# Mutating a helical minibinder against archease

The target was archease from an unclassified member of the Deltaproteobacteria. The binding site ran along a helix bearing both acidic and hydrophobic side chains and extended onto the neighbouring strands and loops.

Target sequence: MGYELVEHTADIGIRVWADDAKGLFEEAARGFFDIITDIKNVTAQIERTVTVRGSGWEEVMVAWLTELLYLYEVKGLLFCDFSVAEADRGKVKGIARGERFNEKRHSIKTVVKAVTYHQLEIREQDGRWHTQIIFDI

The starting binder, 92 residues long: NEEEEEEEEEERLYKLFLSLFRKMYRIYRKNYEKLGPKNQKALESLERDFKSLLWEVLKLAARDGKMSYKEAEKEMRRLFEIYLKKAKEIIQ

Predicted complex (target, then binder):
Amino acid sequence: MGYELVEHTADIGIRVWADDAKGLFEEAARGFFDIITDIKNVTAQIERTVTVRGSGWEEVMVAWLTELLYLYEVKGLLFCDFSVAEADRGKVKGIARGERFNEKRHSIKTVVKAVTYHQLEIREQDGRWHTQIIFDI
Amino acid sequence: NEEEEEEEEEERLYKLFLSLFRKMYRIYRKNYEKLGPKNQKALESLERDFKSLLWEVLKLAARDGKMSYKEAEKEMRRLFEIYLKKAKEIIQ
């Protein structure tokens, strides 16, 4: 008799680009919630300030999206709009705007189990910022 | 005041979750490129599975109210110790 972990093979991801780091984090959050729900059906009624820290861009990005996932999964908030005031290799501070999940108004497209570091790389090339983020579903 | 204590326990549990999540990532990043393909796949699977387990414990306590915050903290630390043991076997 025994136990064995089974690898999950289905993933979904986003490719994100912006003109600066603040925009990259804003667009990453927007794309993330558009995976979760039809973001057009979410209205900006409630604000939450989100401040995250980490060692390098990758840790900060995962912390950013993970805290937003936490607010959705645990506090029941869906977000549609994001304003990042500070972004650097150790910190992101921003505001997420949305509303409480309402099953009559919102449909869930994808259940995200984790924001992953898989193949995560944040880079700037030719004045544009790029990343790809893979989610475990 | 009970509400304030619960928020402090929830925040403490979430911070523990993030700390363990980051420790797993740092072990992964330090060791992944040094491994052969079989062990690379094993480490990827281990990290994915244990991140998911930690997340579920967080939700059981903070969302579902089916586990106390003290119980969740103990379970997360237990899972992380199991993770460390398995990761060492893969990295060796």

All structures and outcomes here were computed, and none was measured in an experiment. Target residues are labelled as such, and all others belong to the binder.

At the start, the binder's first helix placed E10 and Y14 against target Y70, F21 against target V62, and Y25 and R26 by target E59. From the second helix, W55 lay on target L69, Y70 and E73, R48 paired with target D11 and D136, and R63 paired with target E73. Each mutant was made from the best design so far and compared with it, and mutations carried forward only where noted.

## The middle of the interface and its edges

The first mutant combined K41Y and D49Y, and predicted affinity stayed about the same. Neither second-helix position held a steady contact with the target, before or after becoming tyrosine. A few contacts shifted elsewhere, but the starting design remained the reference.

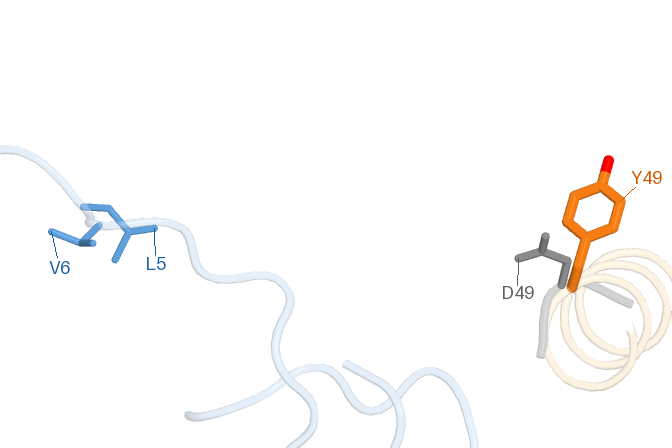
D49Y near target L5 and V6, with the old side chain in gray, the new one in orange and target residues in blue. Each close-up shows one of several predicted models, with close polar atoms joined by dashes; some don't hold up in repeat predictions, and the text doesn't count them.

With F21Y, predicted affinity rose, giving a new best design so far. The phenylalanine on the first helix had rested against target V62, whereas the tyrosine lay against target Y117 and hydrogen-bonded to the backbone of target V115. The added hydroxyl probably explained the gain, since it could satisfy a backbone polar group without giving up the aromatic ring.

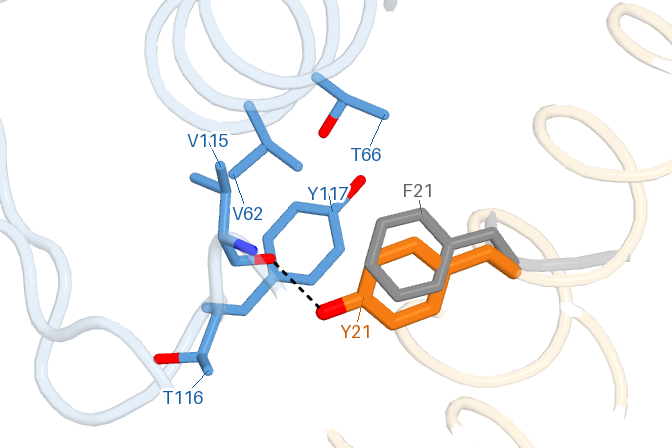
F21Y among target V62, T66, V115, T116 and Y117.

Together, F17L, Y25A and R48K lowered predicted affinity. Position 17 lost a faint contact with target T66, and alanine at 25 still met target Y117 but no longer reached target E59. Lysine at 48 preserved the salt bridges to target D11 and D136. The backbone hydrogen bond from Y21 also disappeared, so poorer seating of the first helix was a plausible cause, though no single mutation could be blamed.

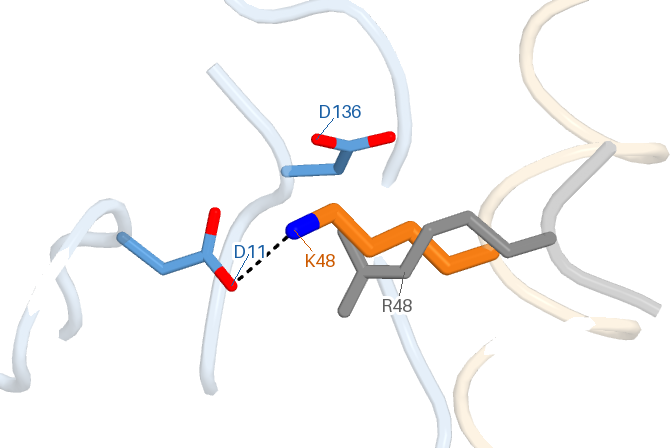
R48K beside target D11 and D136.

Predicted affinity fell with R29N and L58F. Asparagine gave up the arginine's marginal reach to target S55 and E59, while phenylalanine kept target Y70 and added target V74. Elsewhere, E11 came close to the like-charged target E67. That repulsion, or the removal of a positive charge near an acidic surface, may have outweighed the extra packing.

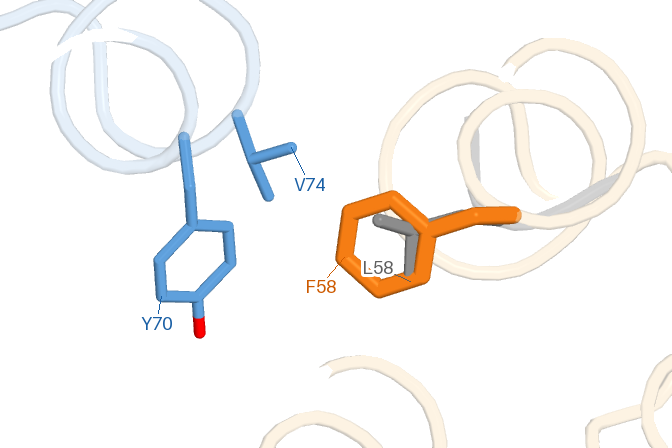
L58F next to target Y70 and V74.

The pair Y14F and E44Y raised predicted affinity, and both were kept. Phenylalanine at 14 gave up a hydrogen bond to the backbone of target E67 but stayed against target T66, E67 and Y70, suggesting that the hydroxyl was dispensable. On the second helix, tyrosine at 44 settled against target H118, where glutamate had no lasting partner. This aromatic contact was a reasonable source of the gain, but the two mutations were not separated.

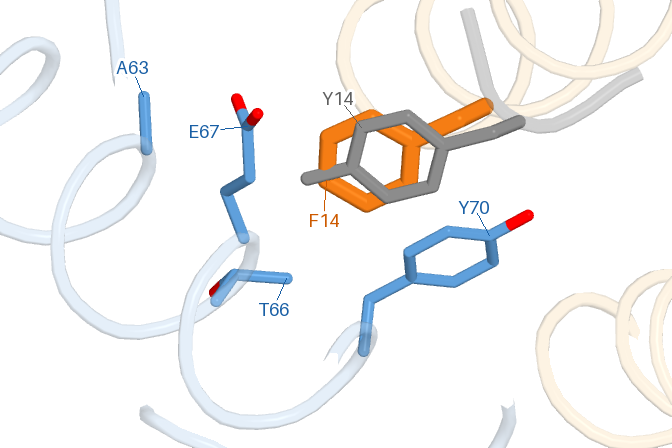
Y14F with target A63, T66, E67 and Y70.

## Around target Y117 and the acidic patch

Next came Y25M, G36P and L53G, and predicted affinity rose, so all three carried forward. Methionine retained the tyrosine's contacts with target E59 and Y117 and added target E58 and V62, perhaps because a flexible chain fitted between helix and loop more easily than a ring. Nearby, Y28 engaged target Y117 and H118, and R29 reached target E58. Loop position 36 and second-helix position 53 had no steady target contact in either form, so any contribution from them was presumably indirect.

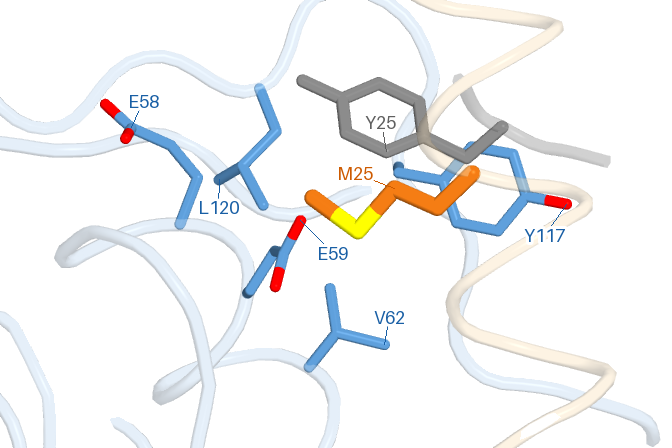
Y25M surrounded by target E58, E59, V62, Y117 and L120.

Combining E10I, Y21M and E47F sent predicted affinity sharply down. Isoleucine still touched target Y70 but could not reproduce the glutamate's hydrogen bond to it or the salt bridge to target K75. Methionine at 21 lost target V62, V115 and Y117, and phenylalanine at 47 lost the packing and hydrogen bond with target Y117. Each mutation had replaced a hydrogen-bonding group with a nonpolar one, and the costs may have accumulated.

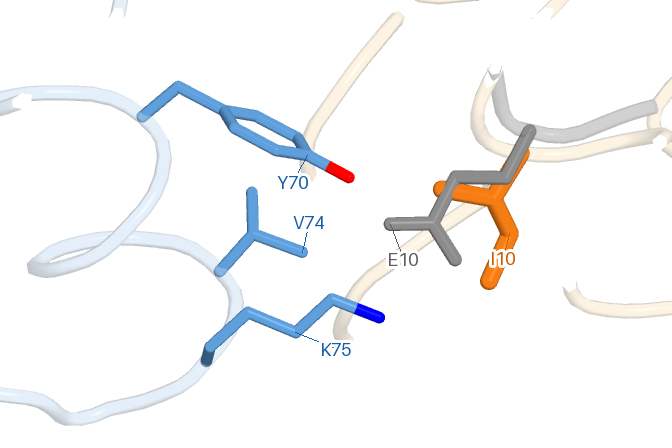
E10I near target Y70, V74 and K75.

For Y21F with Y28K, predicted affinity fell. Restoring phenylalanine kept target V62 but lost target Y117 and the bond to the backbone of target V115, consistent with the earlier benefit of the hydroxyl. Lysine at 28 only grazed target Y117 and H118, where tyrosine had packed against the former and hydrogen-bonded to the latter. Both mutations thus removed contacts with the same target loop.

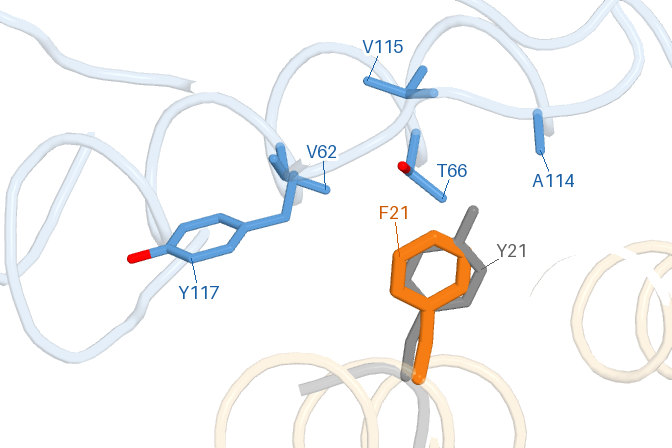
Y21F with target V62, T66, A114, V115 and Y117.

R22Y and R63L produced a large fall in predicted affinity. Tyrosine at 22 traded a salt bridge with target E59 for packing against target A63. Leucine at 63 lost the salt bridge with target E73 and hardly reached target V74. Acidic residues near both ends of the target helix had lost a partner, which uncharged bulk apparently could not replace.

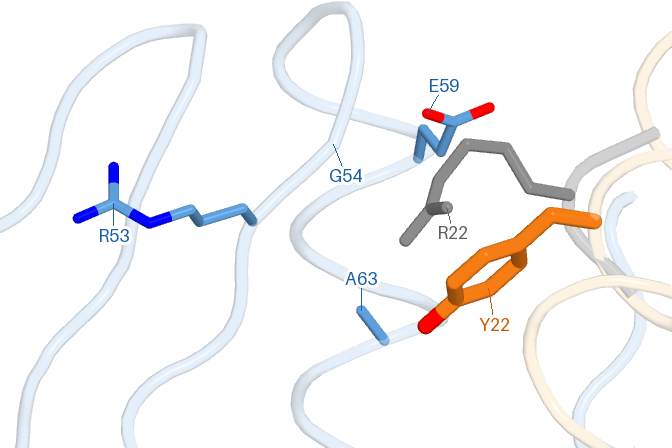
R22Y near target R53, G54, E59 and A63.

When M24L was paired with Y44S, predicted affinity dropped steeply. M24 had only brushed target Y117, and leucine made no lasting contact. Serine at 44, much shorter than tyrosine, lost both the hydrogen bond to target D11 and the packing against target H118. Position 44 was the more visible loss, but Y21 and M25 also shed contacts, and this mutant could not apportion the damage.

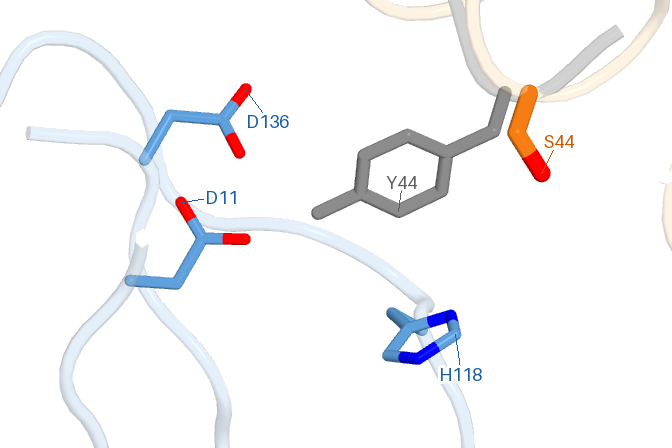
Y44S with target D11, H118 and D136.

The mutant carrying R26S and K51Y had much lower predicted affinity. Tyrosine at 51 hydrogen-bonded to target T66 and lay against target T66, K113, A114 and V115. However, the salt bridges from K51 to target D136 and from R26 to target E59 were gone, and M25 came away from target E58, E59 and V62. The new contacts seemed a poor exchange for those charge pairs and the methionine's fit.

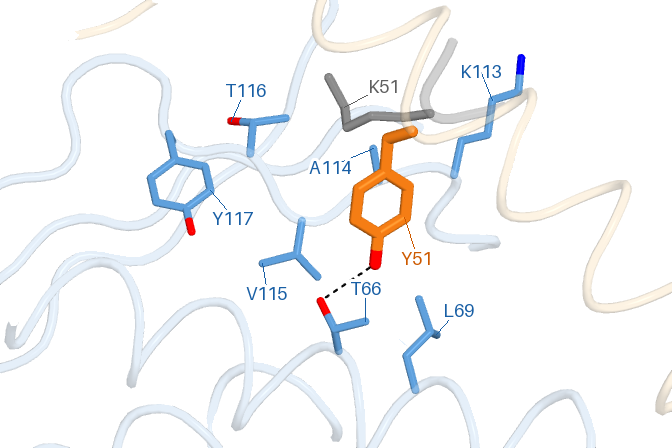
K51Y among target T66, L69, K113, A114, V115 and Y117.

## The ends of the first helix

E33N left predicted affinity essentially unchanged and was not kept. Glutamate had been only just within reach of target Q119, and asparagine had no steady partner, so this peripheral position seemed to contribute little.

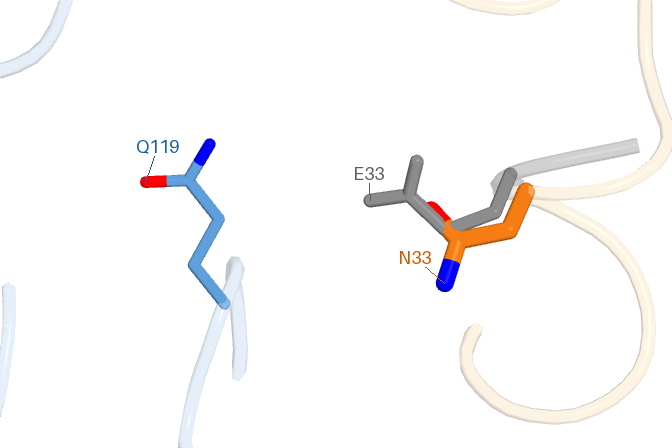
E33N beside target Q119.

With E10R and E33T, predicted affinity fell a long way. Arginine at 10 lost the hydrogen bond and close packing with target Y70, and it put a positive charge by target K75 in place of a salt bridge. A new pairing of E7 with that lysine did not rescue the design. Threonine at 33 made no steady contact, like the tolerated asparagine, so E10R was the likelier cause.

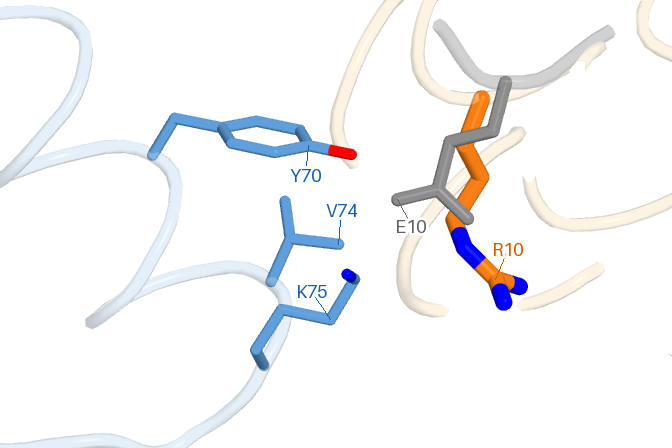
E10R next to target Y70, V74 and K75.

## The patch around target Y70 and E73

W55F with L58K cut predicted affinity severely. The tryptophan had covered target T66, L69, Y70 and A114, with the leucine alongside on target Y70. This mutant could not be placed reliably on the target, so its new contacts were unknown. Shrinking the ring and adding a charge beside it plausibly disrupted a largely hydrophobic patch.

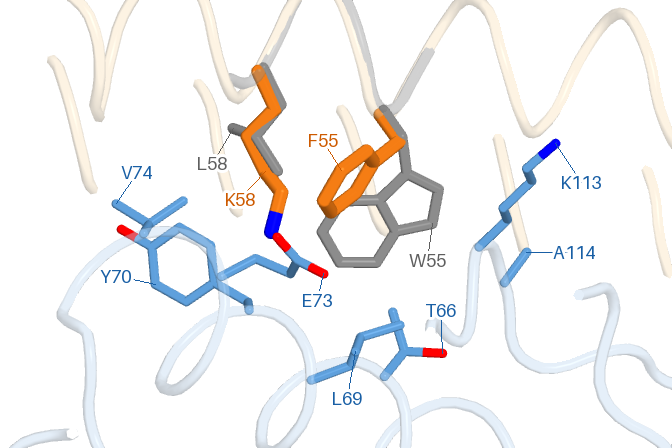
W55F and L58K laid onto the earlier design's pose, near target T66, L69, Y70, V74 and A114.

On its own, W55M lowered predicted affinity. Methionine touched target L69 and E73 but gave up target T66, Y70 and A114, and R63 lost its salt bridge to target E73. A slender hydrophobic chain was apparently no substitute for the broad indole ring.

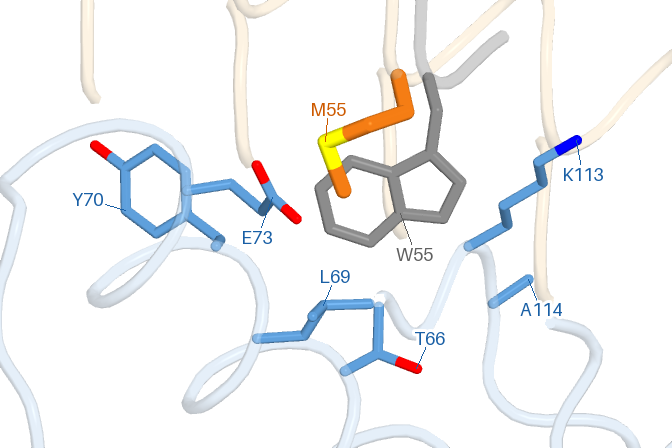
W55M among target T66, L69, Y70, E73 and A114.

Predicted affinity also fell when R29K accompanied W55M. Methionine now met only target L69, and the R63 salt bridge was again missing. Lysine at 29 packed against and hydrogen-bonded to target Y117, replacing the arginine's contact with target E58 and its bond to the backbone of target L120. That exchange did not make up for losing the tryptophan.

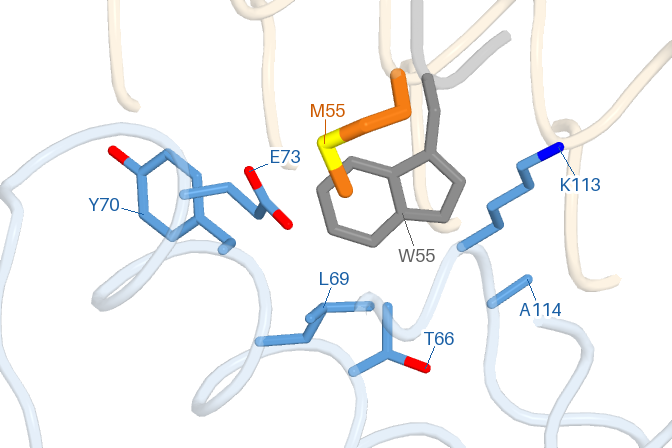
W55M in the mutant with R29K, near target T66, L69, Y70, E73 and A114.

The single mutation K59A brought a steep drop in predicted affinity. Lysine had merely skirted target E73 and V74, and alanine had no steady contact, so direct contacts did not explain the size of the effect. Far from the mutation, M25 lost target E58 and V62, and Y28 lost target Y117. Removing a charge near target E73 may have altered how the whole binder sat.

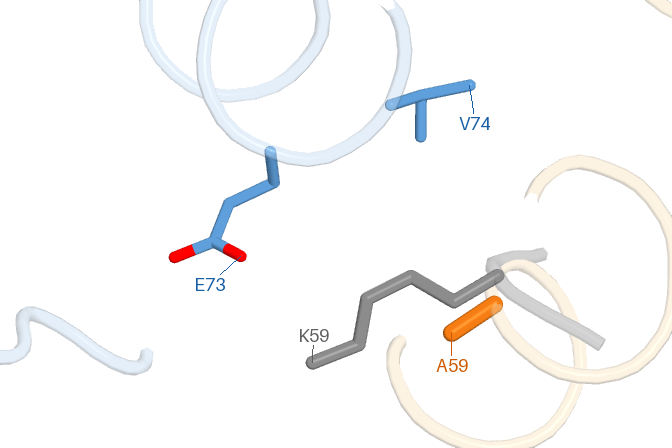
K59A beside target E73 and V74.

Y28P together with R63A reduced predicted affinity. Proline removed the tyrosine's contacts with target Y117 and H118 and, lacking a backbone amide hydrogen, may also have distorted the first helix. Alanine at 63 lost the salt bridge to target E73 and most of the contact with target V74. Either mutation could have been responsible.

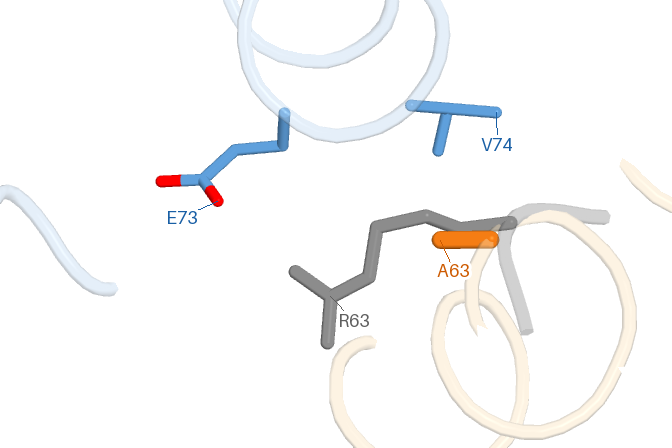
R63A near target E73 and V74.

## Beside target Y117

M24L alone made predicted affinity fall sharply, so it could have accounted for the earlier drop without Y44S. The only direct loss was a glancing contact with target Y117, but Y21 again left target V62, and M25 left target E58 and E59. Methionine may have helped position these neighbours in a way that branched leucine could not.

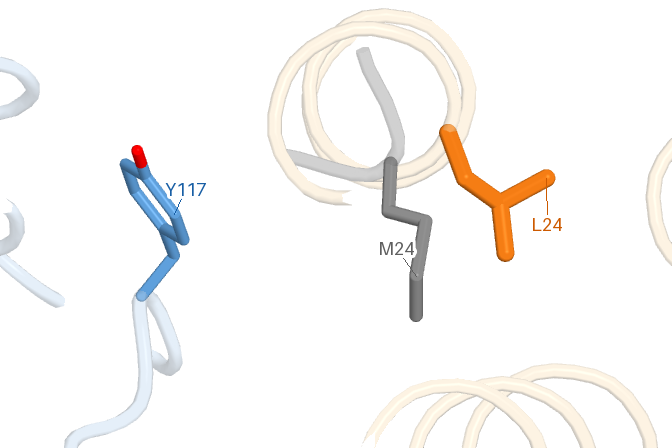
M24L next to target Y117.

## What this target wants from a binder

The best design overall carried Y14F, F21Y, Y25M, G36P, E44Y and L53G. Its predicted affinity was far above that of the starting design, and its interface was modelled with confidence.

Final sequence: NEEEEEEEEEERLFKLFLSLYRKMMRIYRKNYEKLPPKNQKALYSLERDFKSGLWEVLKLAARDGKMSYKEAEKEMRRLFEIYLKKAKEIIQ

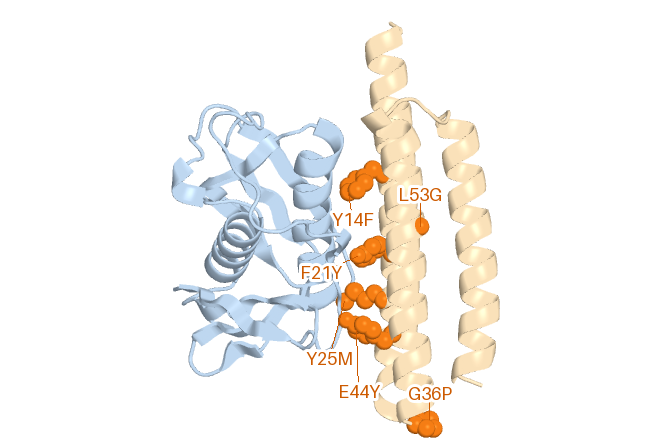
The whole final complex, with the target in pale blue, the binder in pale orange and side chains that differ from the start as orange spheres.

The predictions favored a broad hydrophobic surface against the target helix, with tryptophan at 55 supported by F14 and L58 around target Y70. Along target V115 to H118, they favored rings that could also hydrogen-bond. Tyrosine at 21 had the clearest evidence, while the tyrosines at 28 and 44 and the flexible methionine at 25 were only tested alongside other mutations.

Around that centre, the favored design matched the target's charges: R22 and R26 faced target E59, R48 and K51 faced target D136, and R63 faced target E73. Glutamates supplied the remaining polar anchors, with E10 engaging target Y70 and K75, and E47 bonding to target Y117.

The predictions argued against shrinking W55, reversing the charge at 10, or trading salt bridges and hydrogen bonds for hydrophobic bulk. They also favored keeping M24 and K59, whose replacement was costly even though both had hardly any direct contact with the target.